The target was thioredoxin, a small redox protein that reduces disulfide bonds in other proteins.

Target sequence: MVMEITDQSFAAEVLKSDKPVLVDFWAPWCGPCRMVAPIIDKLSTKYEGKFKFCKLNVDENKTTAAQYRVMSIPTLLFFKSGQVADMVVGAVPESALSQKIDQLLQK

The site combined exposed loops near the active site with neighbouring helix and strand residues. A 90-residue helical minibinder faced it, mainly through helices 3 and 4.

Starting binder sequence: SIQEEADLRRLIRLLEKLADAVEKKASPESLRRVIDEMKEAVKKSAFSPVIRIFFEGLVDGSYEMLDAGDFEALAKRAKWAVDQIKVILQ

Here is the predicted structure of the unmutated complex.
């Protein structure tokens, strides 16, 4: 399940998460963002309980994208222990995202 | 750096040119030429690897929206990017 977050909920849901988190920076008018969304939905089911999946609408939430210097969308930021651990810019295949998730789950 | 700021400001002007051209209903060929200018500007830039990745993604997505005929989204995304760059430059 992909959780919709806001500038106000970002710290609690992402930075304070006890699980690694993927944040999908998107907007309704962004065609490539809509191509990424079903991939993220599928991964959220595959990694349920191990990895947290969030999305943030940059049209409605102005400060978080600026804080992390996100200058194009779609952008996927990966967080672990409150820190940015990886980044993917643009639409990419599911396998590329799955590899990064597996790497971040590695003990 | 001074060069990176100059490159960011150049990209702002090209993004504004793209959005304006969309609003003036320029041909897809004319819009593509502006995106080509953006691509060349990124290629010649002194951008750090992180900033370069963002703008390569911006260029690639602009071609995708143009090819799909999604002109309104093309202009909105360009304007959004300008706003993000301006905030960062302050």

All structures and binding outcomes here were predicted by computer, not measured.

## Round 1: I51L/Q84Y

Binder I51 on helix 3 and Q84 on helix 4 both rested against target M71. My guess from the prediction was that I51L/Q84Y greatly weakened binding. The variant could not be placed reliably on the target, so no contacts explained the loss. The starting design was retained.

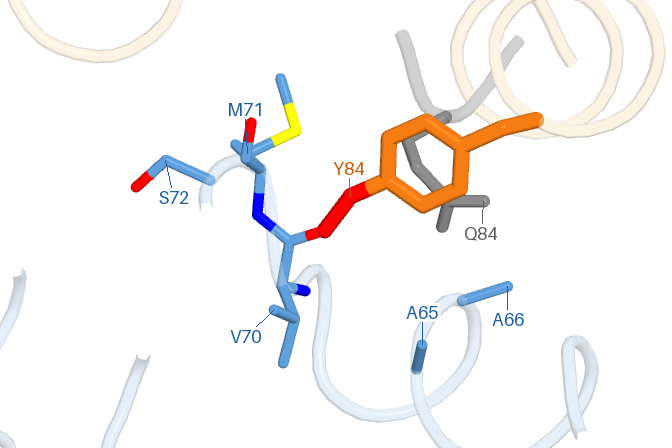
Q84Y near target V70, M71 and S72, with the old side chain in gray, the new one in orange and target residues in blue. These views use one predicted model apiece and draw its polar contacts as dashes; a bond that most other predictions lack is treated as absent in the text.

## Round 2: R77Y

Binder R77 on helix 4 lay against target W29 and hydrogen-bonded to the backbone of target I73. The R77Y variant was assessed; predicted verdict, strongly beneficial. Tyrosine preserved both interactions and added packing against target S72 and I73, while binder M65 and A73 reached target W29. It probably fitted between these loops better than arginine had. This became the best design so far.

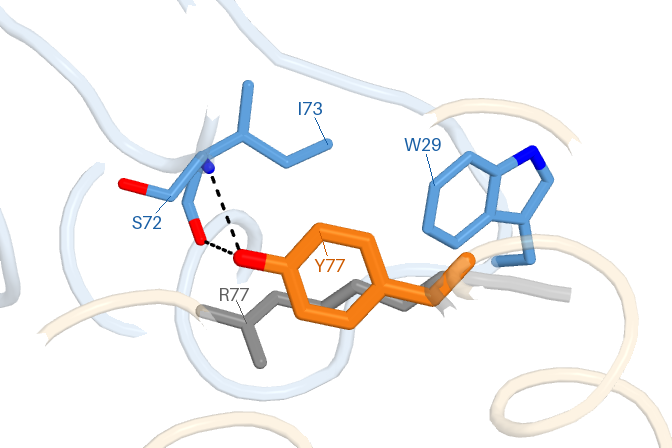
R77Y beside target W29, S72 and I73.

## Round 3: I51A

I51A shortened a binder side chain that touched target M71. Predicted verdict: neutral. Alanine made no lasting contact, and binder F54 lost target R69, suggesting that neither contact contributed much. I51 stayed.

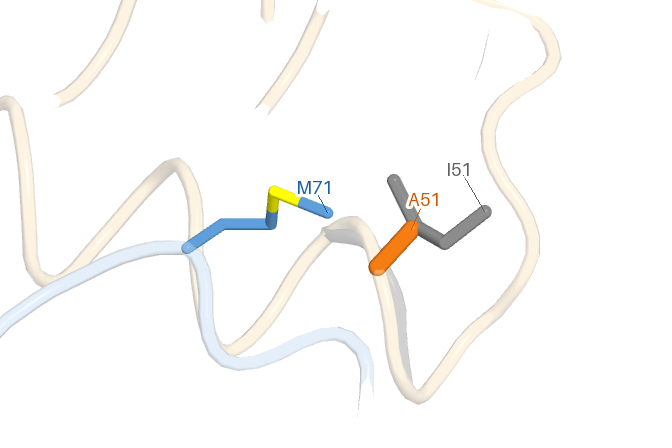
I51A beside target M71.

## Round 4: F55T/Y77M

Binder F55 on helix 3 leaned on target M71, while Y77 engaged target W29, S72 and I73. The modelled interface after F55T/Y77M was plausibly much less stable. Threonine only grazed target M71, and methionine held only target W29, without the hydrogen bond. Loosening both patches together may have caused the loss, and the pair was dropped.

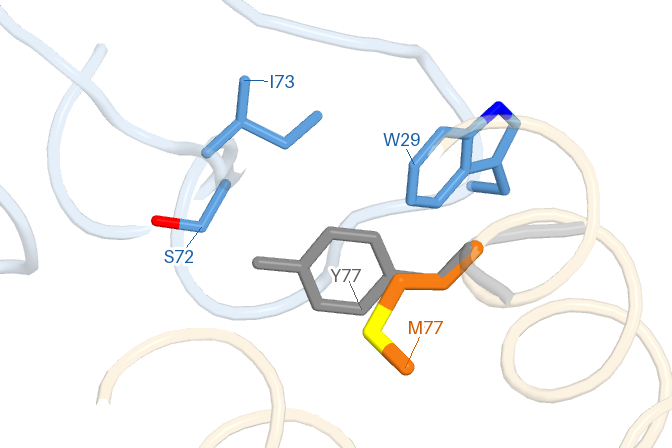
Y77M with target W29, S72 and I73.

## Round 5: F55D

Here binder F55, against target M71, changed alone. The likely effect of F55D was that predicted binding got weaker. Aspartate scarcely reached the methionine, and a negative charge beside that nonpolar side chain was probably costly to shield from water. It was not kept.

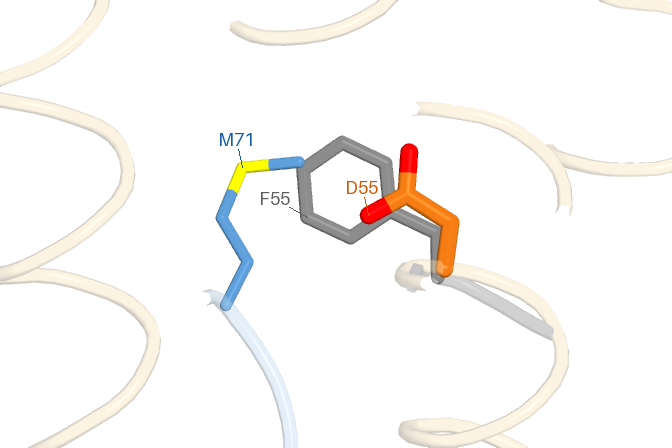
F55D next to target M71.

## Round 6: F54Q/Q84V

Binder F54 on helix 3 covered target R69, V70, M71, T75, M87 and V89, its backbone hydrogen-bonded to target S72. Binder Q84 touched target M71 and bonded to the V70 backbone. My guess from the model was that F54Q/Q84V strengthened binding.

The new glutamine traded strand packing for hydrogen bonds to target S72, T75 and the backbone of M71 and S72. Valine settled against target A65 and A66, while binder W80 gained a bond to the target V58 backbone. Polar pairing along the loop and nonpolar packing on the helix may both have helped. This became the best design so far.

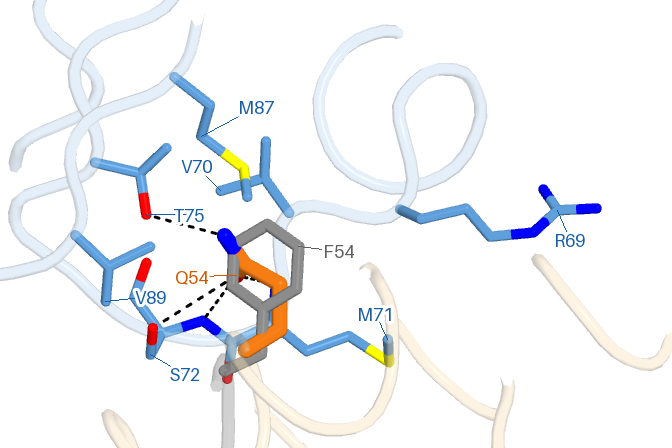
F54Q among target R69 to S72, T75, M87 and V89.

## Round 7: K76V/Y77F

Binder K76 and Y77 both met target W29, with the tyrosine also engaging target S72 and I73. The K76V/Y77F variant was assessed; predicted verdict, inconsequential. Both new residues contacted only target W29, and the bond to the target I73 backbone disappeared. New contacts elsewhere, including binder L58 with target M71, may have compensated. Neither substitution was kept.

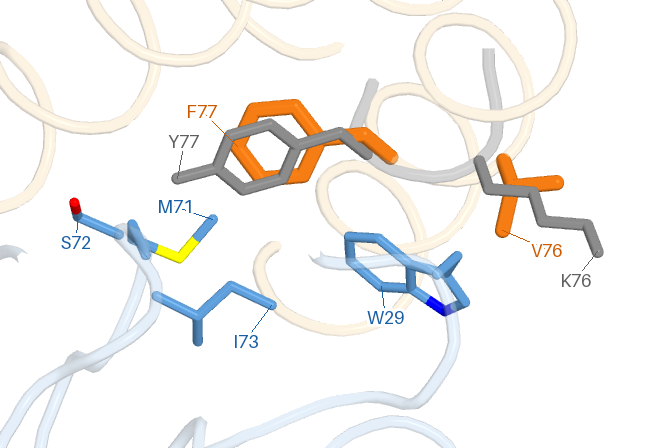
K76V/Y77F with target W29, M71, S72 and I73.

## Round 8: I53W

I53W enlarged a helix 3 residue that sat against target V89 on a strand. Predicted verdict: neutral. Tryptophan also reached target M87, while binder Q54 lost target R69. Extra bulk here apparently offered little, and I53 stayed.

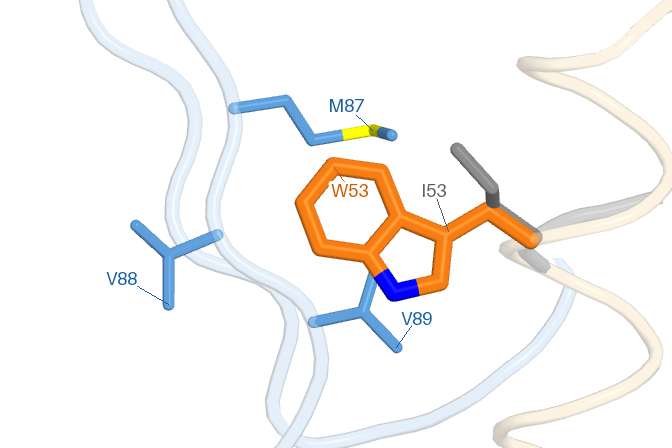
I53W beside target M87, V88 and V89.

## Round 9: Y77K/V87M

Binder Y77 spanned target W29, S72 and I73, and V87, further along helix 4, touched target A66. The modelled interface after Y77K/V87M was plausibly as stable as before. Lysine retained only target W29, and the new methionine met target K62 and T63. Binder V84 added target K62 and M71, so either gains offset losses or tyrosine mattered less in this background. The pair was not adopted.

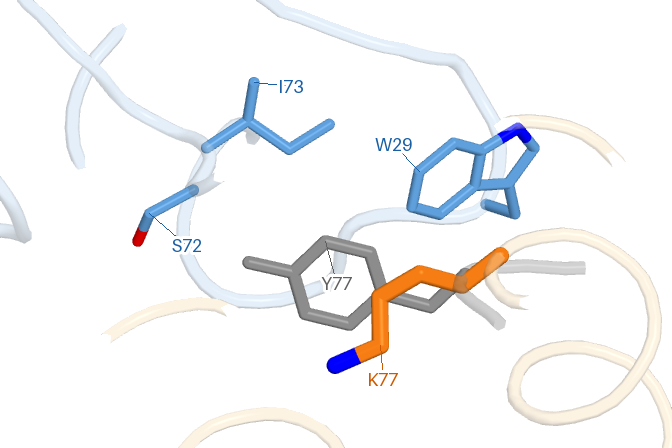
Y77K near target W29, S72 and I73.

## Round 10: G57Q/A73L

Binder G57 on helix 3 skimmed target S72 and V89, and A73 on helix 4 lightly brushed target W29. The likely effect of G57Q/A73L was that predicted binding got weaker. Glutamine contacted target V89 and leucine target W29, but binder Q54 lost its backbone bond to target S72, and binder I51 left target M71. The added bulk may have shifted the binder, although similar losses had been tolerated in round 9. Both substitutions were discarded.

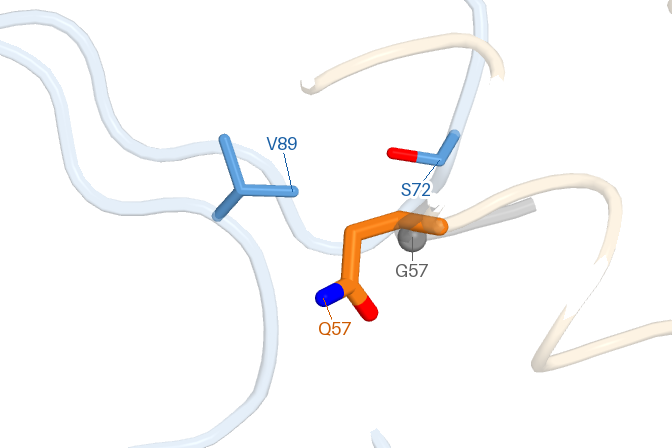
G57Q with target S72 and V89.

## Round 11: I88F

Binder I88, near the end of helix 4, nestled against target A66, R69 and M71. My guess from the prediction was that I88F left binding about unchanged. Phenylalanine had the same partners, suggesting room for a ring but no reward for one. I88 stayed.

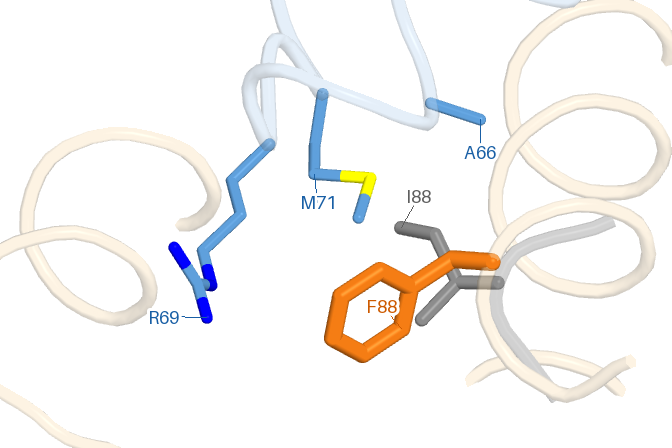
I88F among target A66, R69 and M71.

## Round 12: Q54N/S62L

Binder Q54 hydrogen-bonded to target M71, S72 and T75, whereas S62, also on helix 3, had no stable partner. The Q54N/S62L variant was assessed; predicted verdict, detrimental. Asparagine bonded to the backbone of target R69 and M71 but lost the side-chain bonds to S72 and T75. Leucine found no steady contact, so the shorter amide was the likelier cause, though it was not tested alone. The pair was dropped.

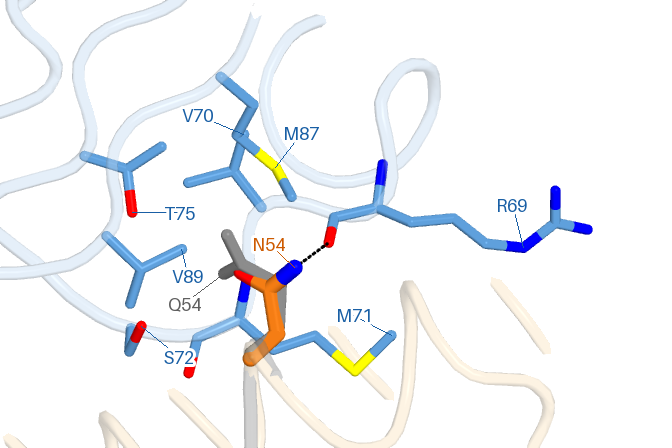
Q54N with target R69 to S72, T75, M87 and V89.

## Round 13: D70G/I88V

Binder D70, in a loop, just brushed target W29, and I88 met target A66, R69 and M71. D70G/I88V was assessed. Predicted verdict: neutral. Glycine had no lasting partner, while valine preserved those of isoleucine. The loop contact seemed dispensable and the smaller hydrophobic side chain adequate, but neither change was carried forward.

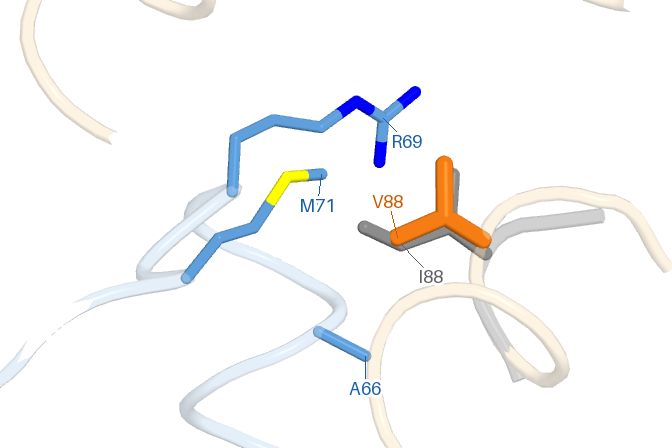
I88V beside target A66, R69 and M71.

## Round 14: F55S/V87L

Binder F55 lay against target M71, and V87 against target A66. The modelled interface after F55S/V87L was plausibly more stable. Serine hardly touched target M71, but binder L8 on helix 1 and I85 on helix 4 now did. The new leucine spanned target K62 and A66. Removing the ring may have let other side chains close around the methionine while leucine improved helix packing, though their contributions were not separated. This became the best design so far.

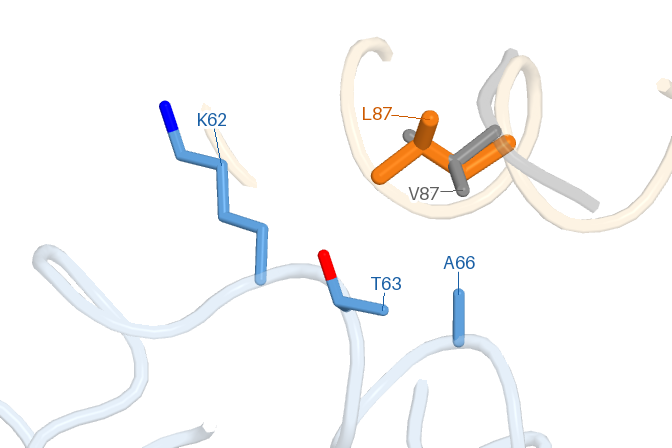
V87L near target K62, T63 and A66.

## Round 15: S55A/D83E

Binder S55 grazed target M71, and D83 on helix 4 formed a salt bridge with target K62. The likely effect of S55A/D83E was that predicted binding got neither stronger nor weaker. Alanine stayed at the fringe of the methionine and glutamate kept the bridge, so small size and negative charge, respectively, probably sufficed. Neither was kept.

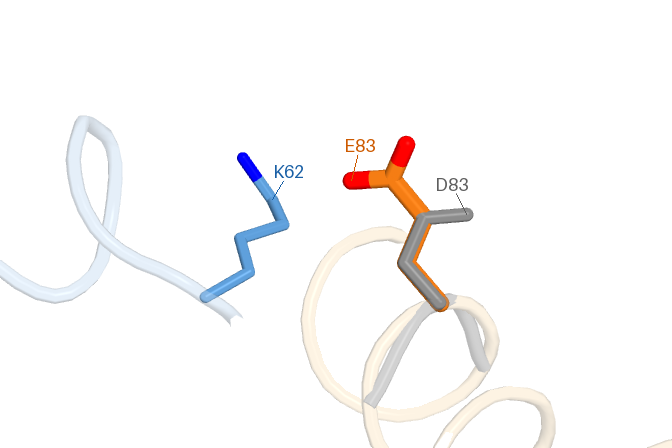
D83E beside target K62.

## Round 16: Q54I/I88R

Binder Q54 hydrogen-bonded to target M71, S72 and T75, while I88 touched target A66, R69 and M71. My guess from the model was that Q54I/I88R weakened binding. Isoleucine still lay along the loop but could not form side-chain hydrogen bonds. Arginine bonded to the target Q67 backbone, but left A66 and M71 and brought its positive charge close to target R69. Either lost bonds or repulsion could have been responsible, and the pair was discarded.

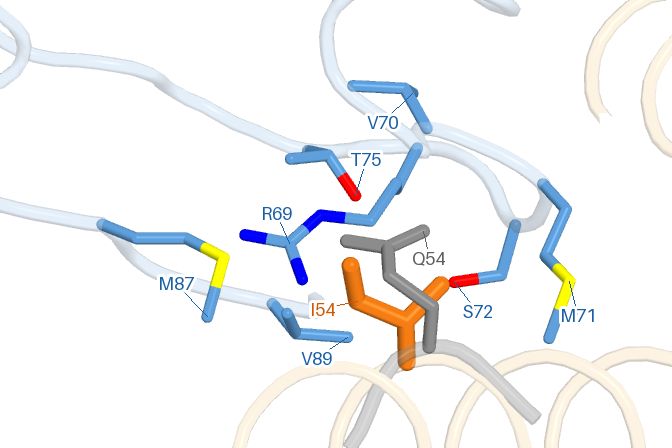
Q54I among target R69 to S72, T75, M87 and V89.

## Round 17: G57D/M65H

On helix 3, binder G57 skimmed target S72 and V89, and M65 rested on target W29 and C30. The G57D/M65H variant was assessed; predicted verdict, inconsequential. Aspartate met both of glycine's neighbours more closely and hydrogen-bonded to target S72, while histidine only brushed the active-site loop. A gain and a loss may have cancelled. Neither was adopted.

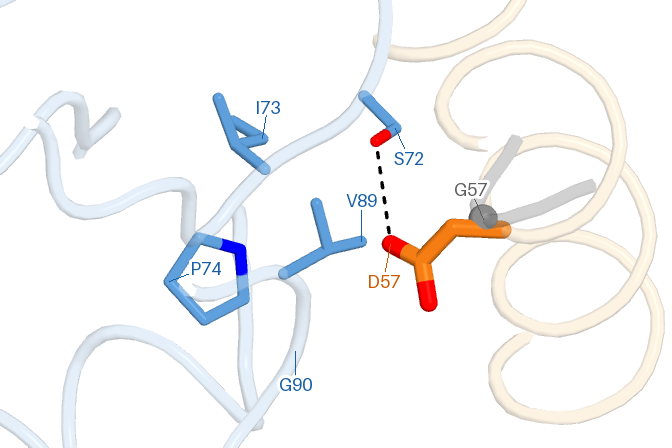
G57D with target S72, I73, P74, V89 and G90.

## Round 18: W80F/I85F

Binder W80 on helix 4 contacted target W29, V58, K62, M71, S72 and I73 and bonded to the V58 backbone. Binder I85 touched target M71. W80F/I85F was assessed. Predicted verdict: loss. Binder F80 lacked the hydrogen bond and no longer reached target K62 or S72. Binder F85 held target M71, but L8 lost it. An underfilled site or crowding around the methionine could have explained the result, and the pair was dropped.

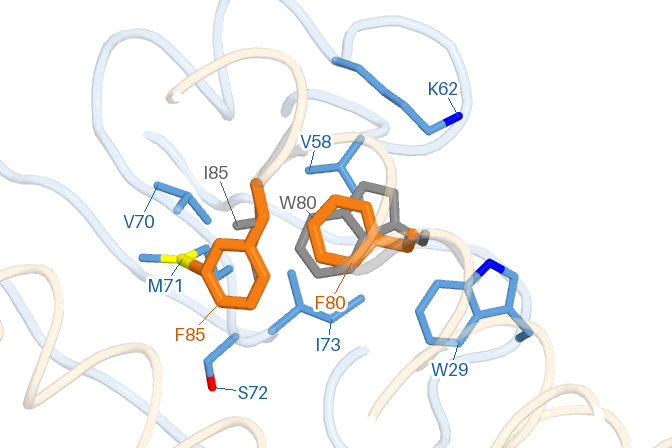
W80F/I85F with target W29, V58, K62 and V70 to I73.

## The best design

The round 14 design, carrying F54Q/F55S/R77Y/Q84V/V87L, ranked best overall. Its predicted binding was far better than the start's, and its interface was modelled with confidence.

Final binder sequence: SIQEEADLRRLIRLLEKLADAVEKKASPESLRRVIDEMKEAVKKSAFSPVIRIQSEGLVDGSYEMLDAGDFEALAKYAKWAVDVIKLILQ

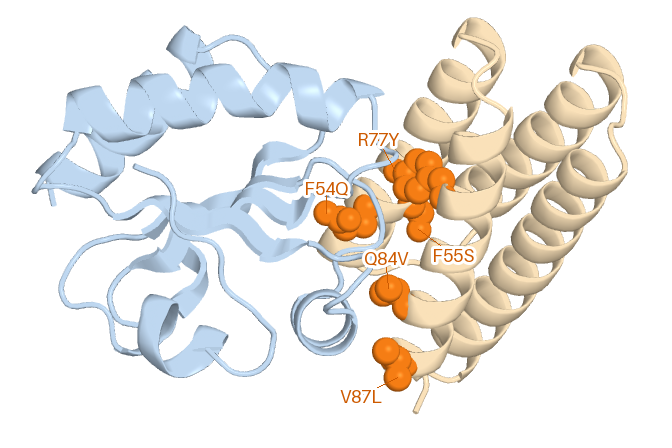
The final complex, with the target in pale blue, the binder in pale orange and side chains that differ from the start as orange spheres.

## What this target wants

The predictions favored a nonpolar face with well-placed hydrogen bonds. Binder Y77 and W80 covered target W29 and I73 while bonding to loop backbone. Tyrosine clearly outranked arginine at 77, although phenylalanine and lysine were tolerated in later paired changes. At binder position 54, the favored designs had glutamine, long and polar enough to bond to target S72 and T75.

Along the target helix, the predictions favored hydrophobic side chains at binder positions 84, 87 and 88, with either acid at 83 facing target K62. A small, neutral residue at 55 did well alongside L87, with binder L8, I51, I85 and I88 surrounding target M71. Binder positions 51, 53 and 88 tolerated changes in size.

The clearest thing to avoid was aspartate at binder position 55. Paired substitutions also argued against asparagine or isoleucine at 54, positive charge at 88, a smaller ring at 80 and added bulk at both 57 and 73. The largest predicted losses came from I51L/Q84Y and F55T/Y77M.